Mutating an antibody Fv against a Fibrobacter NADAR protein

Our target was a NADAR domain-containing protein from Fibrobacter.

Target sequence: MPIKVTDKHVFFYHEWLSNFWNAPFEYKGRTFFCNEQAFMWEKAVLFGDKVMEEKILVASTPQEAKRLGRKVTPFDKEKWDSVRYQVMLDINYAKYSQVEDCKNRLLDPEFDGHAFVEASPRDRIWGIGLSVTNPNIDDPANWRGAISLERSSPRFATGWSRKRILRSPTVHFPIFSKQII

Starting antibody: VH: EVQLQESGPSLVKPSQTLSLTCSVTGDSITNSIWSWIRKFPGNKLEYMGYIYNKGDTDYHPSLKSRISITRDTSKNQYYLQLNSVTTEDTATYYCASDIKMVWGAGTTVTVSS VL: DIVLTQSPATLSVTPGDSVSLSCRASQSIYSILHWYQQKSHESPRLLIKYANKSVSGIPSRFSGSGSGTDFTLSINSVETEDFGMYFCQQTLGFRSTFGGGTKLEIK

In silico complex, binder last:
Amino acid sequence: MPIKVTDKHVFFYHEWLSNFWNAPFEYKGRTFFCNEQAFMWEKAVLFGDKVMEEKILVASTPQEAKRLGRKVTPFDKEKWDSVRYQVMLDINYAKYSQVEDCKNRLLDPEFDGHAFVEASPRDRIWGIGLSVTNPNIDDPANWRGAISLERSSPRFATGWSRKRILRSPTVHFPIFSKQII
Amino acid sequence: EVQLQESGPSLVKPSQTLSLTCSVTGDSITNSIWSWIRKFPGNKLEYMGYIYNKGDTDYHPSLKSRISITRDTSKNQYYLQLNSVTTEDTATYYCASDIKMVWGAGTTVTVSS
Amino acid sequence: DIVLTQSPATLSVTPGDSVSLSCRASQSIYSILHWYQQKSHESPRLLIKYANKSVSGIPSRFSGSGSGTDFTLSINSVETEDFGMYFCQQTLGFRSTFGGGTKLEIK
Repeated sequence: MPIKVTDKHVFFYHEWLSNFWNAPFEYKGRTFFCNEQAFMWEKAVLFGDKVMEEKILVASTPQEAKRLGRKVTPFDKEKWDSVRYQVMLDINYAKYSQVEDCKNRLLDPEFDGHAFVEASPRDRIWGIGLSVTNPNIDDPANWRGAISLERSSPRFATGWSRKRILRSPTVHFPIFSKQII
Repeated sequence: EVQLQESGPSLVKPSQTLSLTCSVTGDSITNSIWSWIRKFPGNKLEYMGYIYNKGDTDYHPSLKSRISITRDTSKNQYYLQLNSVTTEDTATYYCASDIKMVWGAGTTVTVSS
Repeated sequence: DIVLTQSPATLSVTPGDSVSLSCRASQSIYSILHWYQQKSHESPRLLIKYANKSVSGIPSRFSGSGSGTDFTLSINSVETEDFGMYFCQQTLGFRSTFGGGTKLEIK
């Protein structure tokens, strides 16, 4: 599916912005092949599920990593919700600072000032529950996403800005922000 | 609603083993992280260790040589053993559910001759 | 282990004052920090969870803020029942740790 660019948004599905996109990168001393693998591994680590930690590390597809992550035990939704946005932001920083093709695509001047929004009909945590082809997609009032982090807005369902992705995280990553701005 | 209650001796002699029981109601001890925490007379709290899931444990480094946390899933109870106690182990001992953030009422243990 | 440093150690106030208690972590703990009150002869009472989330049954004069390494518990218009010990706790790591406590006492 193509990327759809409007005045305010870059809508994507199954593209280089997807959490499922195969783009190996280093994160916390390990190589991950996609965001979803790293994300589900962090979930297993947070809850001390050492069996799922190991299974997720050897998963061969993003779908497998996601399925395993849903089996992490013990699990507390409130604890996970308190960190999962920042965890994904840190993972995205690792991906976009290391994967040159993805970094160059992210920095395309056409996307300056845009929010990057996953147009997934089914994913209401990271996506908006609408297809790229939906004629009402550019109006956020029509989006169906989880409210996950902040009282003032549903952050994960509303998309990502490249400024937020590339900004120095609260966690210990190198200083490349001057080169990007 | 999960509830925890400590039971055991209030007085233990130096060099003996302190043994405490935590009885849990309202949840299964196989479903969470279950801990022992103590408060010293100076109001300092120490996280002693936990047991979780399949019986895995981890302990505060200063206690590893003399602490044991075990459980009996059929009784829905978990236990603290602290060997070779000294007067410095005098404290109020709490059991707690880490995930639910619920504490027992606490039991005061004095280590004295 | 993740060290939590609470300040001040003691805070003397008159009922009606508004106060702020500090907890600083030795490394980022995201927002996985909880605040407890403990009065004499009672078990700890959870006041605020995950840095700033309210707890059922806790008066609205208690609020929390912060993320990463610096956290604050605020008490707006202290009441006589609020005097006692206040502890922060982090649950990010495998073993939880506590701050040294702040004693809130009547002036």

Every structure and outcome here was predicted rather than measured, so real binding may differ.

We began with H:Ser32 to Gly in CDR-H1, and the interface was predicted to bind better. (H: and L: mark the antibody's heavy and light chains, each numbered sequentially; unprefixed positions are the target's.) Serine had made no lasting contact. With glycine, which grazed the target's Pro74, the antibody shifted and H:Ile33 settled against that proline. Losing the side chain may have let the loop adjust. This mutant became our template, the design to build on and compare against.

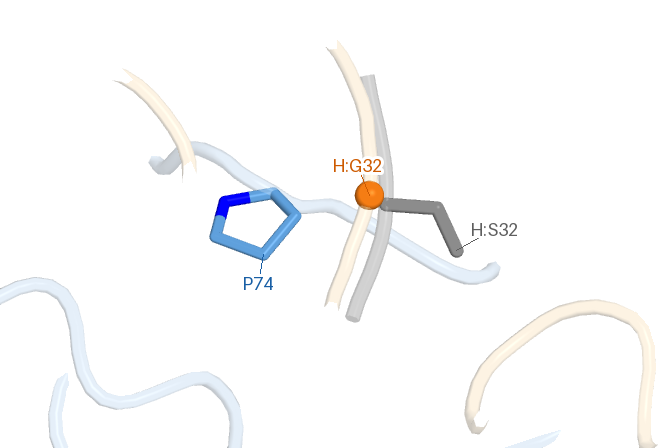
H:Ser32 to Gly beside Pro74, with the old side chain gray, the new residue orange and the target blue. Only one of the repeated predictions is pictured each time, with dashes for its possible hydrogen bonds; only those that persist from model to model count as bonds in the text.

Binding after H:Tyr52 to Pro in CDR-H2 and L:Tyr50 to Asp in CDR-L2 was predicted to be far weaker. H:Tyr52 had touched Pro74 and hydrogen-bonded to the Gly48 backbone, while L:Tyr50 had lain against the helical residues Glu78, Lys79 and Ser82. The mutant could not be placed reliably. Aspartate near Glu78 might be repelled, but either mutation could have been responsible.

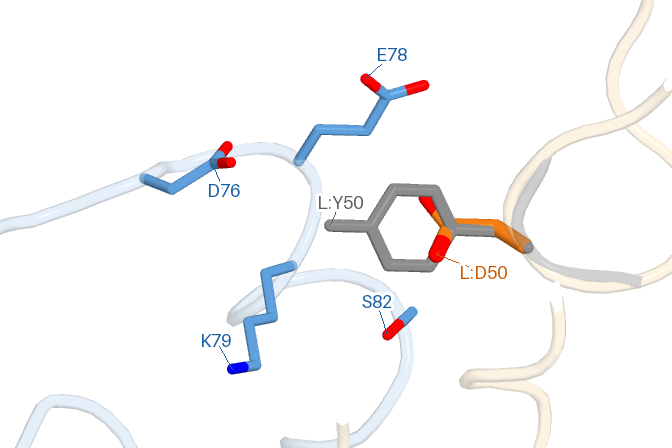
L:Tyr50 to Asp, overlaid on the template's pose near Asp76, Glu78, Lys79 and Ser82.

H:Asn53 to Tyr in CDR-H2, together with L:Tyr50 to Lys, likely disfavored complex formation severely. The asparagine had only brushed Thr73 and Pro74, and no dependable complex emerged to show new contacts. Crowding that target loop and losing the light-chain ring were both plausible causes.

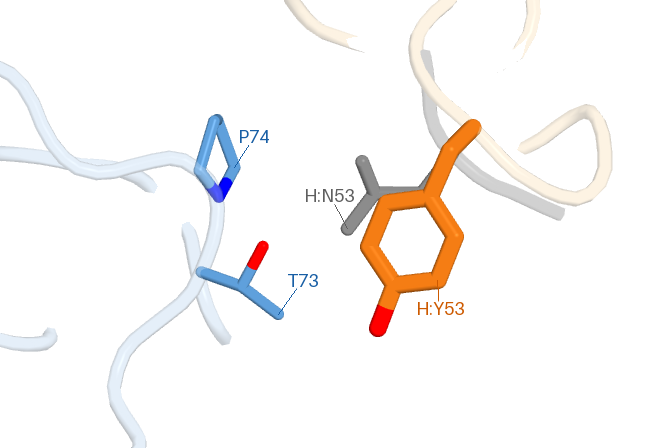
H:Asn53 to Tyr, overlaid on the template's pose beside Thr73 and Pro74.

With H:Ile99 to Tyr in CDR-H3 and L:Lys53 to Arg in CDR-L2, the modelled interface bound about as well as before. Isoleucine had skimmed Pro74 and Asp76, whereas tyrosine rested on Phe47 and Asp76. Arginine turned a faint touch on Glu78 into a salt bridge. L:Phe94 also reached Phe47, but H:Ile33 left Pro74, so gains and losses may have cancelled. We kept the template.

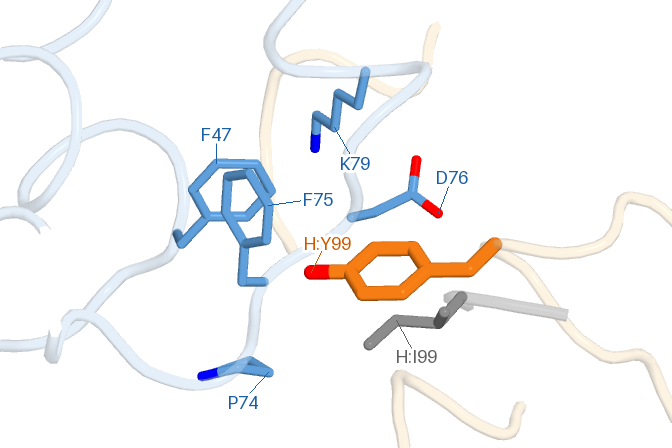
H:Ile99 to Tyr with the target's Phe47, Pro74 and Asp76.

Predicted binding after L:Tyr30 to Asn, in CDR-L1, was much weaker. The tyrosine had covered Val83, Gln86 and Val87 on a target helix. The mutant's placement was uncertain, but a short polar amide would presumably shield those valines poorly.

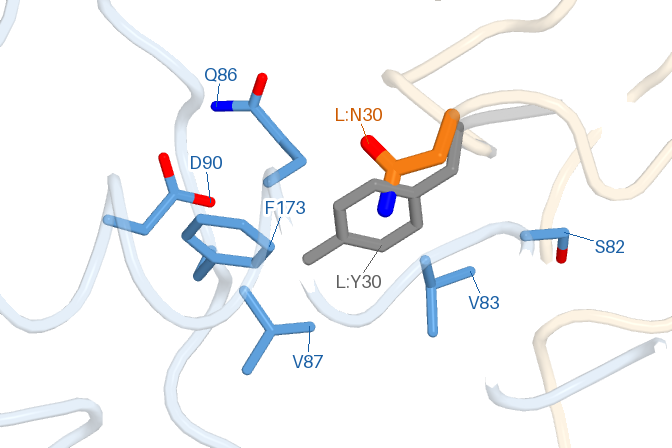
L:Tyr30 to Asn, set on the template's pose near Val83, Gln86 and Val87.

L:Lys49 to Gln likely worked strongly against complex formation. This framework lysine had leaned on Glu78 and formed a salt bridge with it. Neutral glutamine cannot supply that charge pairing, which may explain why no convincing complex appeared.

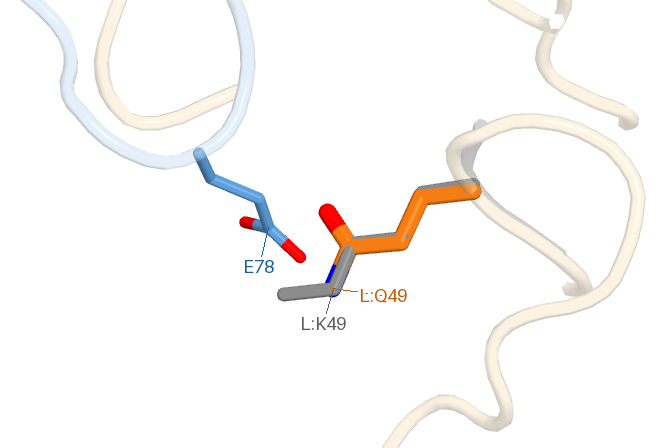
L:Lys49 to Gln, set on the template's pose beside Glu78.

For the mutant combining L:Ile32 to Arg, L:Tyr50 to Ser and L:Arg95 to Pro, the interface was expected to bind far worse. L:Ile32, in CDR-L1, had nestled against Lys79 and Val83, while L:Arg95, in CDR-L3, had no regular partner. Replacing both the isoleucine and the tyrosine probably disrupted packing along the helix, though without a trustworthy structure we could not assign blame.

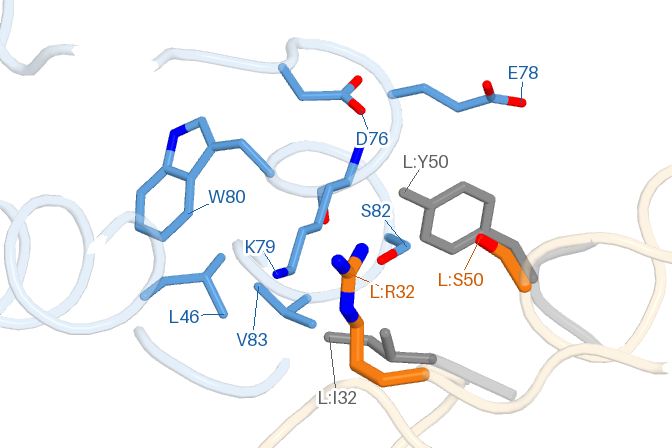
L:Ile32 to Arg and L:Tyr50 to Ser, overlaid on the template's pose near Glu78, Lys79 and Val83.

Binding after L:Tyr30 to His, L:Lys49 to Arg and L:Lys53 to Arg was computed to be far weaker. These mutations preserved a ring by Val83 and positive charges by Glu78, yet the antibody found no clear position. Similar chemistry was apparently insufficient at one or more of these sites.

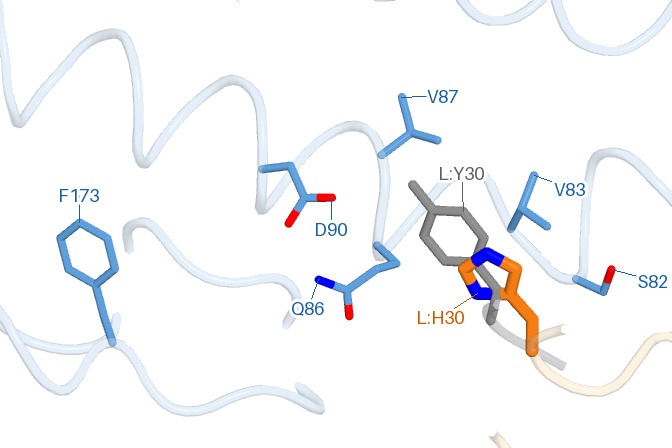
L:Tyr30 to His with the target's Val83, Gln86 and Val87.

L:Ser28 to Tyr, in CDR-L1, likely favored complex formation. Serine had not engaged the target consistently, but the longer aromatic side chain reached Gln86, probably extending the patch covered by L:Tyr30. This mutant became the template.

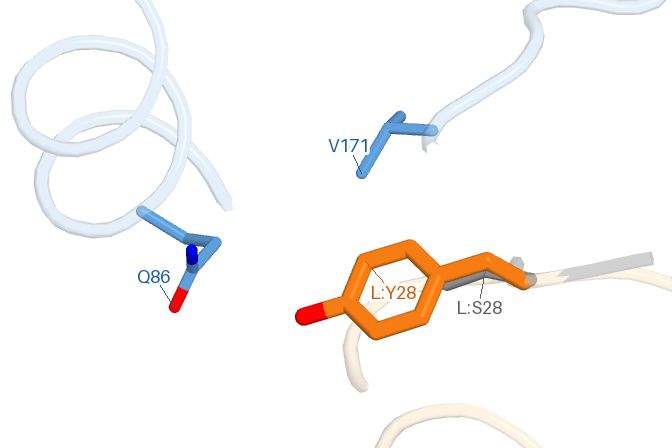
L:Ser28 to Tyr with the target's Gln86 and Val171.

For the L:Tyr30 to Lys mutant, the interface was predicted to bind much worse. No reliable arrangement emerged. Lysine is long, but its flexible chain presumably could not replace a broad ring over Val83, Gln86 and Val87.

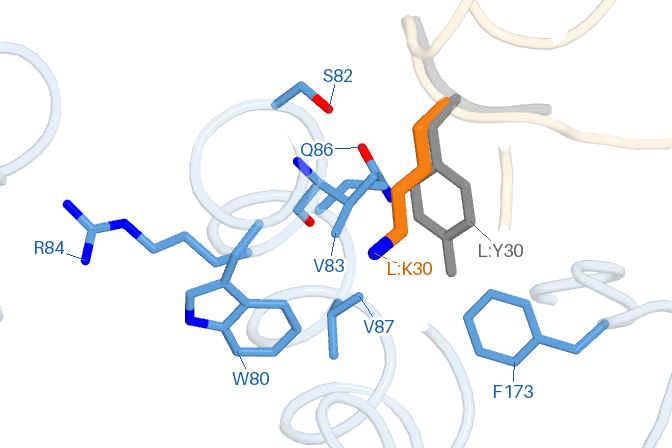
L:Tyr30 to Lys, set on the template's pose near Val83, Gln86 and Val87.

Modelled binding after H:Asn53 to Asp and L:Gly93 to Tyr was stronger. Where asparagine had merely grazed Thr73, aspartate sat against it and made a hydrogen bond. In CDR-L3, glycine had offered no stable contact, whereas tyrosine met the hydrophobic Leu46, and the neighboring L:Leu92 gained a backbone hydrogen bond to Lys79. Either mutation might have helped, and both entered the template.

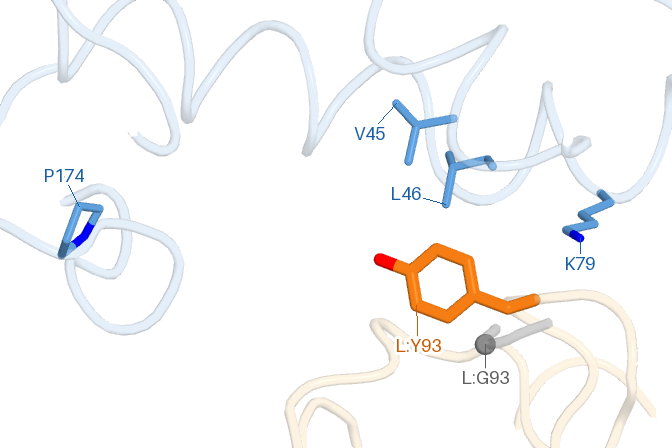
L:Gly93 to Tyr with the target's Val45, Leu46 and Lys79.

L:Lys53 to Arg, now alone, likely left complex formation essentially unaffected. The lysine had no steady partner here, and arginine again bridged to Glu78, while H:Asp53 lost its packing against Thr73. Perhaps the bridge added little because L:Lys49 already paired with that glutamate. The mutation was not kept.

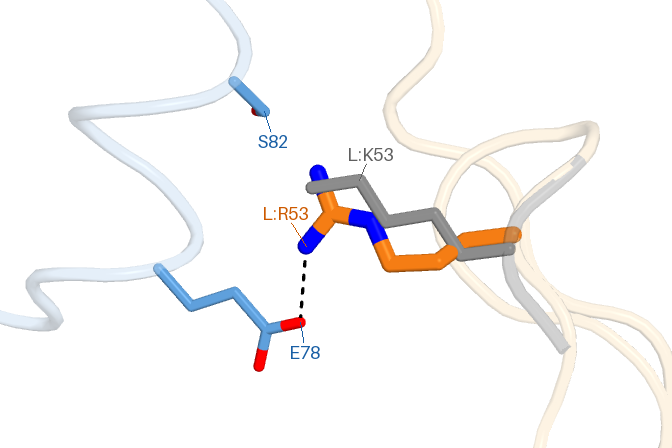
L:Lys53 to Arg with the target's Glu78 and Ser82.

With H:Tyr52 to Asn, H:Met101 to Leu and L:Thr91 to Asp, the interface was predicted to bind better. The asparagine gave up tyrosine's contact with Pro74, and neither methionine nor leucine, in CDR-H3, held on to the target. The aspartate, in CDR-L3, kept threonine's backbone hydrogen bond to Lys79. Those contacts did not explain the gain. Elsewhere, however, H:Asp53 met Pro74, and H:Lys54 gained a salt bridge with Asp49 and a hydrogen bond to the Thr73 backbone, although L:Tyr50 lost one to the Lys79 backbone. CDR-H2 may have found a better fit. All three mutations joined the template.

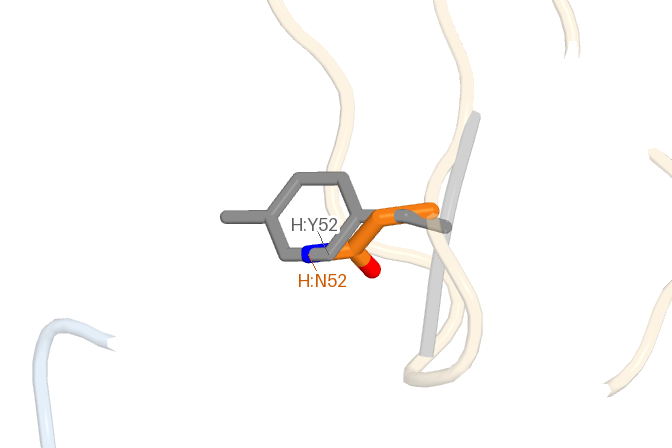
H:Tyr52 to Asn, with the earlier antibody overlaid on the new pose.

Binding after L:Tyr30 to Leu and L:Tyr50 to Gln was expected to be far weaker. This removed the ring over Val83 and Val87, along with the tyrosine that lay against Glu78 and Lys79 and hydrogen-bonded to Asp76. The complex was too uncertain to interpret, so either loss could have mattered.

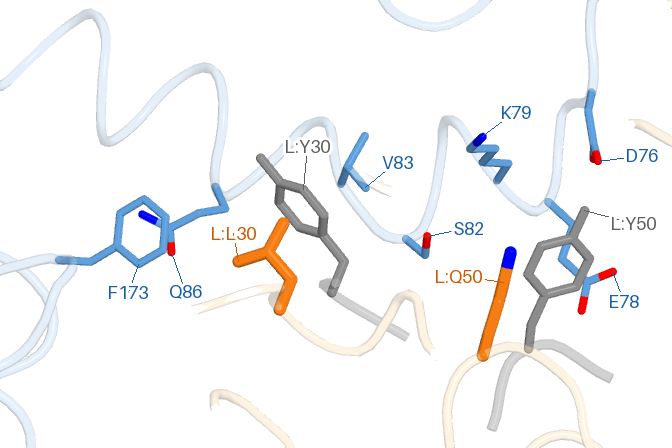
L:Tyr30 to Leu and L:Tyr50 to Gln with Asp76, Glu78, Lys79, Val83 and Gln86.

L:Tyr28 back to Ser, with L:Leu92 to Ile, likely disfavored complex formation. Serine lost the tyrosine's contacts with Gln86 and Thr170. Isoleucine kept the backbone bond to Lys79 and added packing against Leu46. Meanwhile, H:Lys54 came against Thr73, but H:Asp53 lost its hydrogen bond there. The gains apparently fell short of the losses.

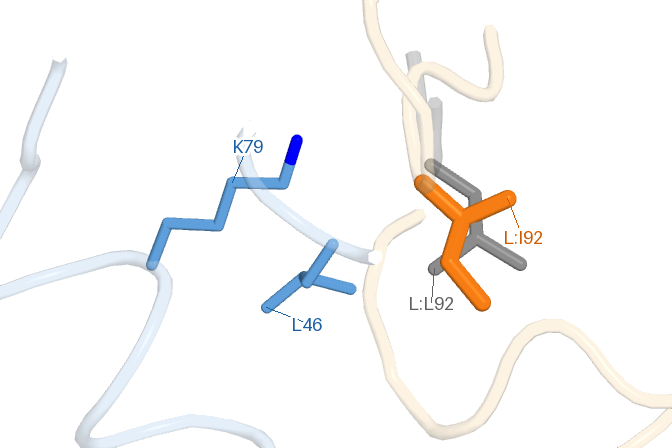
L:Leu92 to Ile with the target's Leu46 and Lys79.

For the L:Tyr30 to Arg mutant, the computed interface bound worse. Arginine still covered Val83, Gln86 and Val87, and added salt bridges with Glu42 and Asp90 and a hydrogen bond to Tyr27, but it approached the like-charged Lys28. Hydrogen bonds appeared from L:Tyr28 to Gln86 and from L:Tyr93 to Lys28, while those from L:Tyr50 to Asp76 and from L:Leu92 to Lys79 disappeared. Arginine's flat end may have partly imitated tyrosine, with repulsion and lost bonds outweighing its new partners.

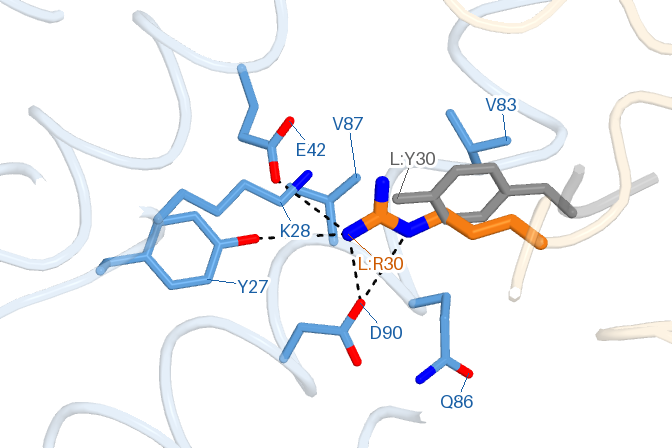
L:Tyr30 to Arg with the target's Tyr27, Lys28, Glu42, Val83 and Asp90.

Predicted binding after L:Tyr28 to Val and L:Lys49 to Ser was much weaker. Neither shorter side chain maintained contact, forfeiting the tyrosine's hold on Gln86 and Thr170 and the lysine's on Glu78. L:Phe94 also left Lys79. L:Lys53 took over the salt bridge to Glu78, evidently without making up the difference, and the template stood.

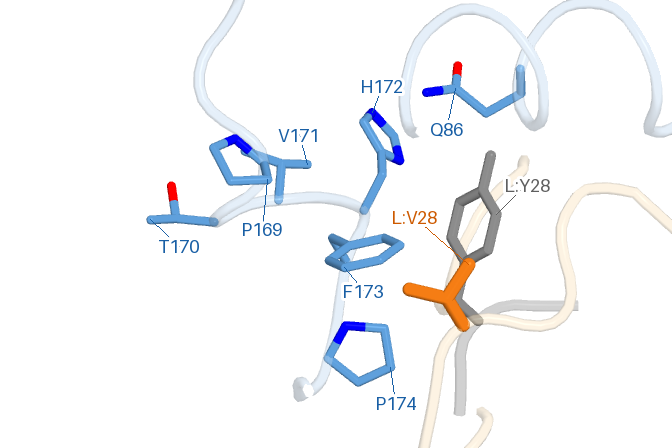
L:Tyr28 to Val with the target's Gln86 and Thr170.

The best design therefore carried H:Ser32 to Gly, H:Tyr52 to Asn, H:Asn53 to Asp, H:Met101 to Leu, L:Ser28 to Tyr, L:Thr91 to Asp and L:Gly93 to Tyr. Its interface was confidently modelled, and its predicted binding was far better than at the start.

Final antibody: VH: EVQLQESGPSLVKPSQTLSLTCSVTGDSITNGIWSWIRKFPGNKLEYMGYINDKGDTDYHPSLKSRISITRDTSKNQYYLQLNSVTTEDTATYYCASDIKLVWGAGTTVTVSS VL: DIVLTQSPATLSVTPGDSVSLSCRASQYIYSILHWYQQKSHESPRLLIKYANKSVSGIPSRFSGSGSGTDFTLSINSVETEDFGMYFCQQDLYFRSTFGGGTKLEIK

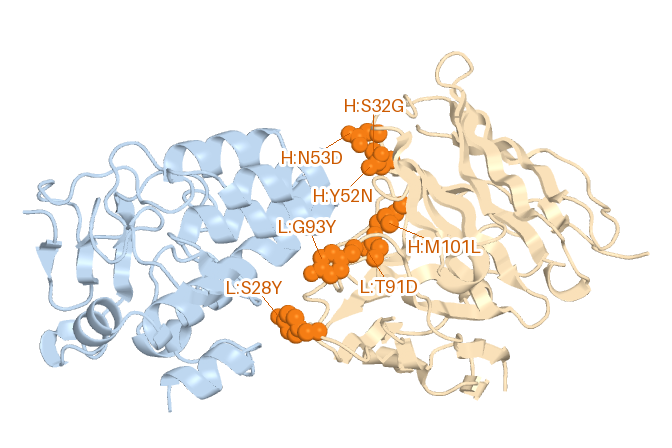
The final complex, with the target pale blue, the antibody pale orange and the mutated side chains as orange spheres.

So what did this target want? The predictions favored aromatic side chains against its helices: L:Tyr30 over Val83, Gln86 and Val87, and L:Tyr28 by Gln86 and Thr170. They also supported L:Tyr50 on Glu78 and Lys79, L:Tyr93 on Val45 and Leu46, and the hydrophobic L:Ile32 on Lys79 and Val83, although these were never mutated alone. Glu78 was best served by the positive L:Lys49, and Lys79 by hydrogen bonds with the CDR-L3 backbone. Near the target's loops, the favored arrangement was a small H:Gly32, with H:Ile33 on Pro74, H:Asp53 bonding to Thr73 and H:Lys54 paired with Asp49. The predictions argued against shrinking L:Tyr28, replacing L:Tyr30 or L:Tyr50, neutralizing L:Lys49, or counting on extra salt bridges alone.